User: Which surface does this nanobody cover on its target, a cyanophycin synthase-like N-terminal domain-containing protein from unclassified Armatimonadota?

Target: MVGKLKVVEILFCSSNRVKLVIEMPDPNCYSTKHAPHIPKLLFKLFPHLARHRCENDSGLSFRKECRSTEIPHLFEHLIIELQGQAQRSGVLKGETQWNWRVDPKGRFHVYVDYQNEILVLGAIRVAEQIIQALDNRGIEHIDVAAEIEQLRKLVEIGSHLQNLSPNAREHQEKPCKEANLRPVGA

Starting nanobody: QVQLVESGGGLVQAGGSLRLSCAASERTDDFAAMGWFRQAPGKEREFVAAIGMSPDKTDYADSVKGRFTISRDNNKNTISLQMNSLKPEDTAVYYCAAQDIGRGLRREEYYDHWGQGTQVTVSS

Structure prediction before any mutation:
Amino acid sequence: MVGKLKVVEILFCSSNRVKLVIEMPDPNCYSTKHAPHIPKLLFKLFPHLARHRCENDSGLSFRKECRSTEIPHLFEHLIIELQGQAQRSGVLKGETQWNWRVDPKGRFHVYVDYQNEILVLGAIRVAEQIIQALDNRGIEHIDVAAEIEQLRKLVEIGSHLQNLSPNAREHQEKPCKEANLRPVGA
Amino acid sequence: QVQLVESGGGLVQAGGSLRLSCAASERTDDFAAMGWFRQAPGKEREFVAAIGMSPDKTDYADSVKGRFTISRDNNKNTISLQMNSLKPEDTAVYYCAAQDIGRGLRREEYYDHWGQGTQVTVSS
Repeated sequence: MVGKLKVVEILFCSSNRVKLVIEMPDPNCYSTKHAPHIPKLLFKLFPHLARHRCENDSGLSFRKECRSTEIPHLFEHLIIELQGQAQRSGVLKGETQWNWRVDPKGRFHVYVDYQNEILVLGAIRVAEQIIQALDNRGIEHIDVAAEIEQLRKLVEIGSHLQNLSPNAREHQEKPCKEANLRPVGA
Repeated sequence: QVQLVESGGGLVQAGGSLRLSCAASERTDDFAAMGWFRQAPGKEREFVAAIGMSPDKTDYADSVKGRFTISRDNNKNTISLQMNSLKPEDTAVYYCAAQDIGRGLRREEYYDHWGQGTQVTVSS
């Protein structure tokens, strides 16, 4: 059911942040409220995921947040966790937004920090596989440890490419900042 | 143009109860969230309670948790705040607010539409 999450667009942004456009065609699948087994399974696979903090300022641990949260929000945190399992990094942040007054229902925007472009693309793919397999028959066929090891290999490849300084104008960065720029302290 | 109209405020003795309602000009389930904020004289406006796109997704300020209950009415276009065990410290203007873009529930800058407020006064 939740495996119907689709990543329909990936945009790299100037602030080391990637934007994912997500579509979920089934409104009965938007929330963990009716699928509590999904976060339970993920927390068994990734115990550290349950201790994430949400940038939404609610103050809840991610375990408590997942009692009722959006599946794309869970996807956001999974991408962050997979990057952390593959490469030691500083604090990576993310945000999940939607606006169905202007976008079609079921469209979500997921923002995730990255330090390694190849790694975040790999993490997105692995996270998508895991979310799609979160029924009883699919998840048993994913070797999570092997997927994480493959992500670690992507980090090694990315490091070598950095040293060679591939300079391409093939991928121009686009602004991802949808922040309401309100003066702070003004 | 979204309009939010609060009702149900008034004067009540400490220990009493009030129920606030907020009527929206559009369906409440078209918003990502709706909530209540309050502002006492000389203080900054503060978060009280909110309800997200799932009715069981609720959040409360620590100062009101266990005493206040936010709910969405069966009439689709209203939310309510049941306030029990009221204290003089709850005296404030209470504002209904609605959020277009789903994100966090507590920050007032996340809310795009605001009512004019209704006064709640709790006498000791």

Advisor: It covers the target's strand and loop from E95 to R101, including W98 and W100, plus a nearby patch bearing D57, E65 and E70. All structures and outcomes here come from computation, with nothing measured at the bench. Numbering runs sequentially along each chain, without an antibody scheme.

User: What does A32P+D56K+D100N do? In the binder, CDR1's A32 rests on target W98, CDR2's D56 on K33, and CDR3's D100 pairs with R101.

Advisor: Computed binding stays about level, so the parent stands. The new residues only graze the target, and the salt bridge to R101 disappears. Those contacts may matter little, though combined swaps can mask one another.

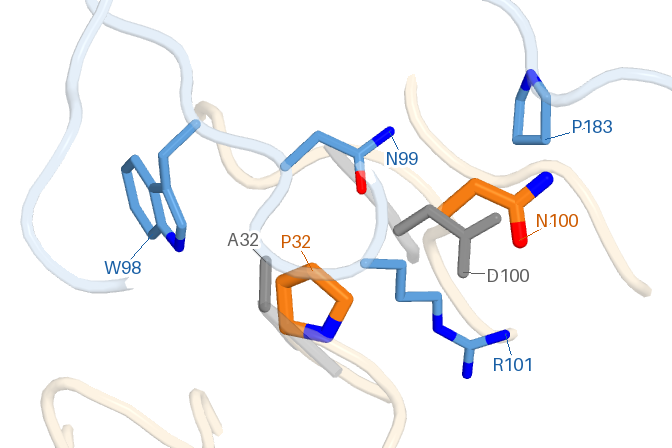
D100N and A32P near target W98, N99 and R101, with old side chains gray, new ones orange and target residues blue. These views use one predicted model apiece and draw its polar contacts as dashes; the description keeps to bonds found in a majority of the models.

User: And S54H? This CDR2 serine has no steady contact.

Advisor: It is predicted to bind about as well, and is not kept. Histidine reaches target W100, apparently too little to matter.

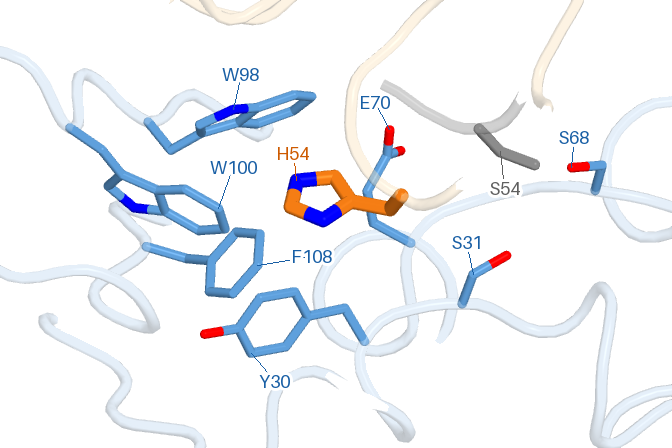
S54H with target Y30, E70, W98, W100 and F108.

User: What about I101T in CDR3, where isoleucine lies against target Q97 and N99?

Advisor: Computed binding goes up, making this variant the parent. Threonine still touches Q97 and adds a hydrogen bond to N99. A small branched side chain with a hydroxyl probably suits these two amides better than pure hydrocarbon does.

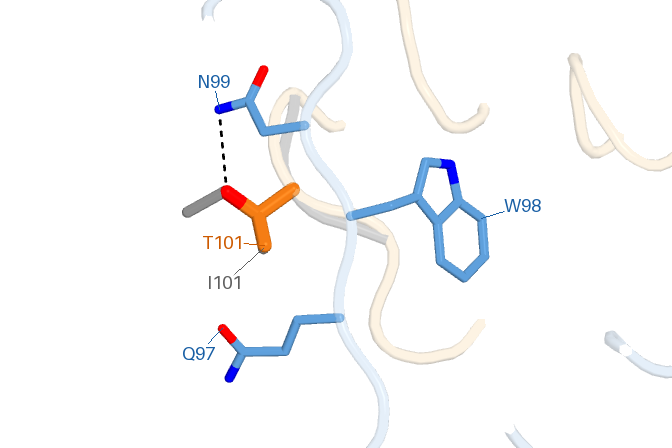
I101T beside target Q97, W98 and N99.

User: Does D29S matter? That CDR1 aspartate makes no lasting contact.

Advisor: The prediction hardly moves, and the parent stays. Serine does not engage the target either.

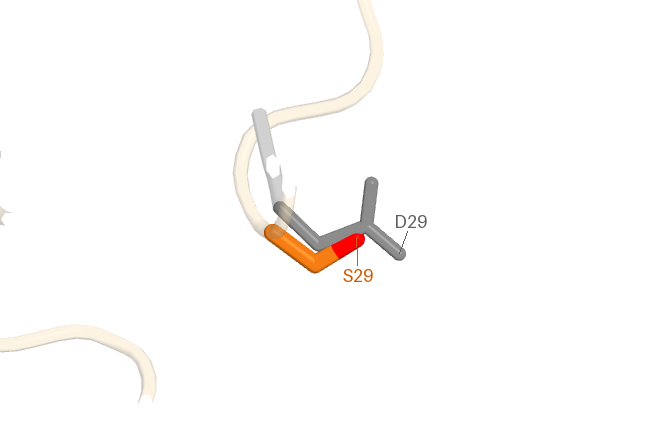
D29S, with no target residue close enough to draw.

User: How does G102K fare? This CDR3 glycine hydrogen-bonds to target W98, backbone to backbone.

Advisor: The variant is predicted to bind worse and is dropped. Lysine keeps that bond, touches W98 and pairs with target E70, but the binder shifts and its R103 loses a salt bridge to E95. Accommodating a side chain here seems to cost more than the new contacts return.

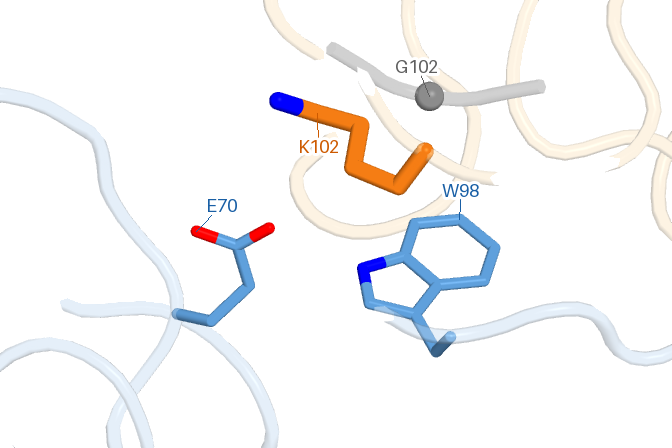
G102K with target E70 and W98.

User: What of S54H on the current parent, where the serine now touches target W100?

Advisor: Computed binding is essentially unchanged, so serine remains. Histidine simply takes over the same contact.

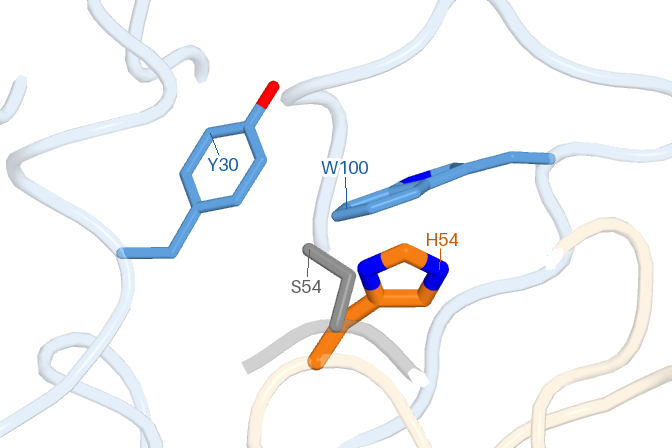
S54H near target Y30 and W100.

User: And T101Q? The threonine contacts target Q97 and hydrogen-bonds to N99.

Advisor: Computed binding goes down, and threonine is retained. Glutamine hydrogen-bonds to Q97 instead and only rests against N99. The binder moves, gaining backbone hydrogen bonds from L105 and R106 to target D57 but losing the R103 bridge to E95. Polarity alone seems insufficient, and threonine's shorter reach probably matters.

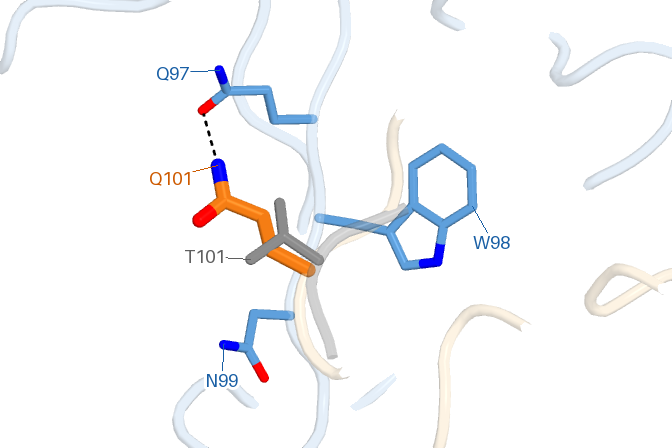
T101Q beside target Q97, W98 and N99.

User: What happens with K57H in CDR2? The lysine bridges to target E65 and E70 and touches S68.

Advisor: It is predicted to bind worse, so lysine stays. Histidine hydrogen-bonds to E70 and meets W98, but both salt bridges vanish. Shorter and mostly neutral, it is likely a poor substitute between two acids.

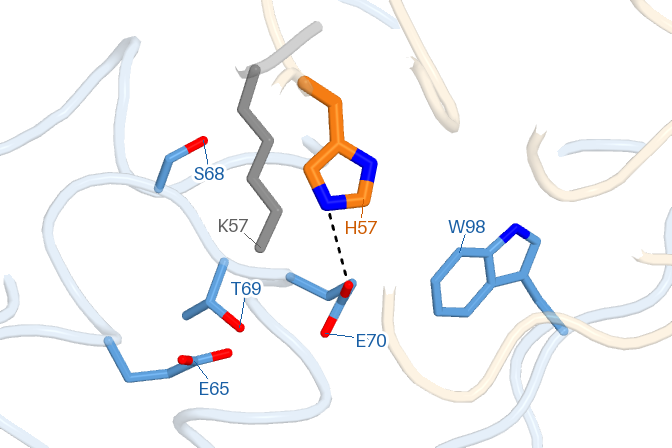
K57H among target E65, S68, T69, E70 and W98.

User: How about P55I? This CDR2 proline sits against target S31 and E70.

Advisor: This variant is predicted to bind better and becomes the parent. Isoleucine keeps both contacts, adds target Y30 and T69, and makes a backbone hydrogen bond to K33. Binder S54 also gains a hydrogen bond to E70 and contact with W98. Replacing proline's rigid ring with a branched hydrophobic group may let the loop settle more snugly.

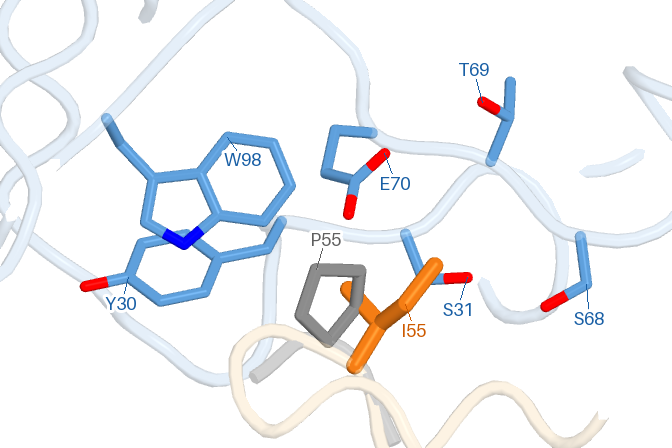
P55I with target Y30, S31, T69 and E70.

User: What comes of F31I+G52T+S54H? CDR1's F31 leans on target R101, CDR2's G52 has no steady partner, and S54 touches W98 and W100 while bonding to E70.

Advisor: Computed binding goes up, and all three swaps carry forward. I31 still meets R101, joined by binder D30, while T52 finds no steady contact. H54 keeps the E70 hydrogen bond and nestles among target Y30, W98, W100 and F108. A polar ring plausibly suits that aromatic cluster, perhaps helped by I55. But S54H alone made no predicted difference on earlier parents, and no single swap can be credited here.

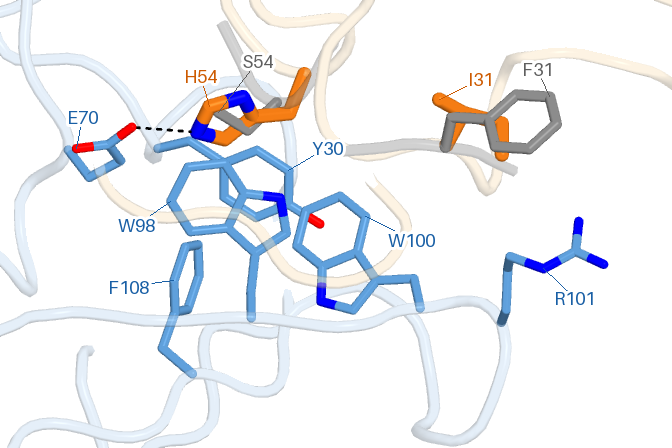
S54H and F31I with target Y30, E70, W98, W100, R101 and F108.

User: And G102S, at the glycine whose backbone pairs with target W98?

Advisor: Computed binding goes down sharply, and glycine stays. Serine preserves the pairing and adds another hydrogen bond to W98's backbone. Yet binder H54, T101 and R103 lose their packing against target F108, Q97 and E95, respectively. As with lysine, a side chain here appears to disturb the surrounding fit, even when small.

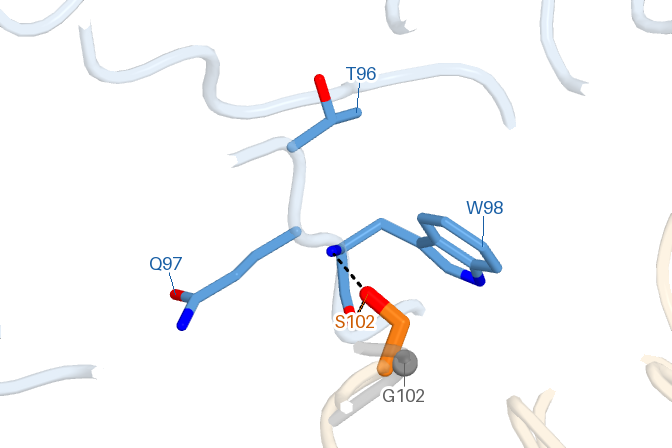
G102S beside target T96, Q97 and W98.

User: What does D59S do? This CDR2 aspartate just brushes target S58.

Advisor: Predicted binding is much the same, leaving the parent in place. Serine grazes target D57. Elsewhere some salt bridges break and others form, possibly balancing out.

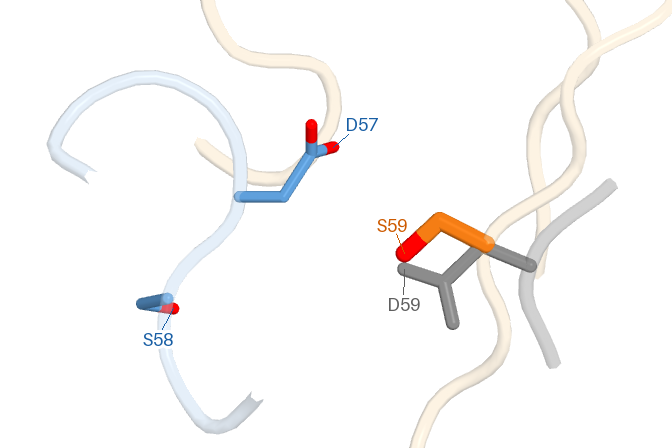
D59S near target D57 and S58.

User: And D100Y, replacing the aspartate that lies against target R101 and forms a salt bridge with it?

Advisor: There is no appreciable change in computed binding, and the swap is not adopted. Tyrosine rests on R101, binder I31 loses its contact there, and binder K57 regains its bridge to E70. As the variant containing D100N also suggests, the charge pair at position 100 seems dispensable.

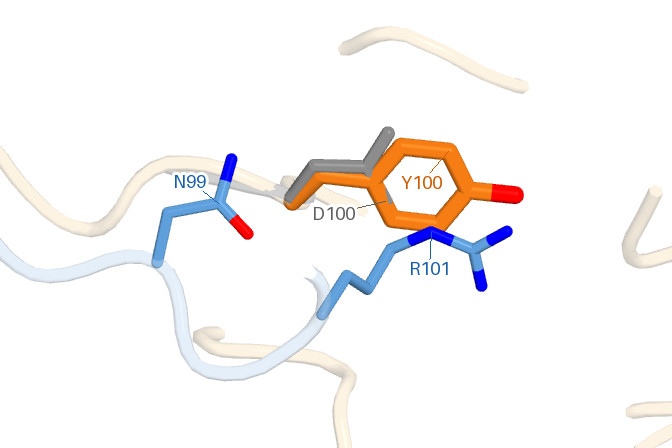
D100Y with target N99 and R101.

User: What about A32I+G102L+R103N? A32 and G102 both meet target W98, while CDR3's R103 lies along E95 and Q97 and pairs with E95.

Advisor: The variant is predicted to bind far worse and is set aside. No reliable bound arrangement emerges, so its contacts cannot be read. Losing glycine is a plausible cause given the other swaps at 102, but the three effects cannot be separated.

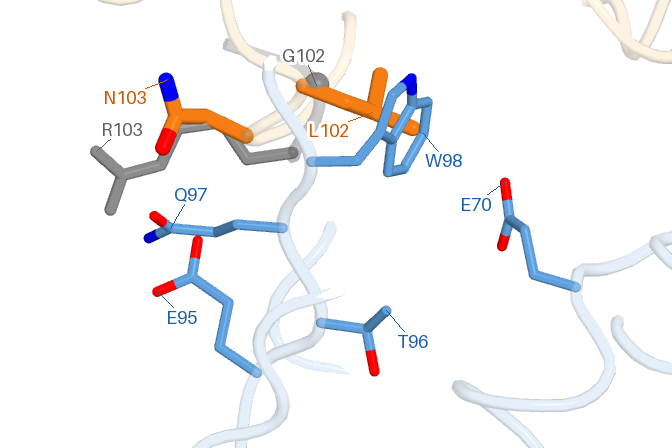
R103N and G102L, laid onto the parent's pose, near target E70, E95, Q97 and W98.

User: How does R103Y do, changing only that arginine beside target E95 and Q97?

Advisor: Computed binding goes down, so arginine is kept. Tyrosine touches Q97 and target R182 but no longer engages E95. An uncharged ring cannot replace the salt bridge, which probably explains the decline.

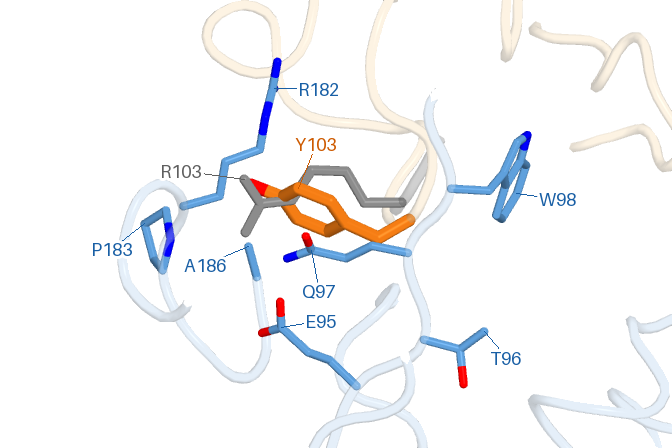
R103Y with target E95, Q97 and R182.

User: Which design comes out best overall?

Advisor: The one carrying F31I+G52T+S54H+P55I+I101T. It is predicted to bind far better than the start, with a confidently modelled interface.

Final nanobody: QVQLVESGGGLVQAGGSLRLSCAASERTDDIAAMGWFRQAPGKEREFVAAITMHIDKTDYADSVKGRFTISRDNNKNTISLQMNSLKPEDTAVYYCAAQDTGRGLRREEYYDHWGQGTQVTVSS

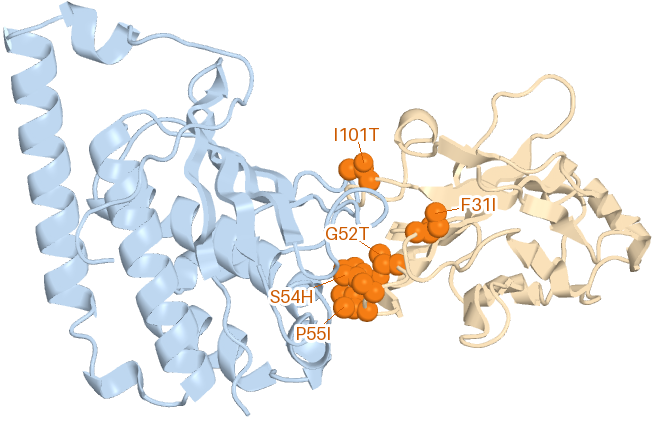
The final complex, with target pale blue, binder pale orange and side chains that differ from the start as orange spheres.

User: So what does this target want from a binder?

Advisor: The predictions favor a CDR3 that fits closely along the target's E95 to N99 stretch. That means threonine at binder 101 to hydrogen-bond with N99, glycine at 102 to pair with W98's backbone, and positively charged arginine at 103 for E95.

In CDR2, they favor hydrophobic isoleucine at 55 against target Y30, S31, T69 and E70, and a long cationic lysine at 57 for E65 and E70. Histidine at 54 fits the aromatic cluster around target W98 and W100, though its predicted benefit appears only alongside I31 and T52. Binder positions 29, 59 and 100 tolerate the swaps tried.

They argue against a side chain at 102, a longer glutamine at 101, and giving up the positive charge at 57 or 103. A new local contact seems to be a poor bargain when it loosens the neighboring ones.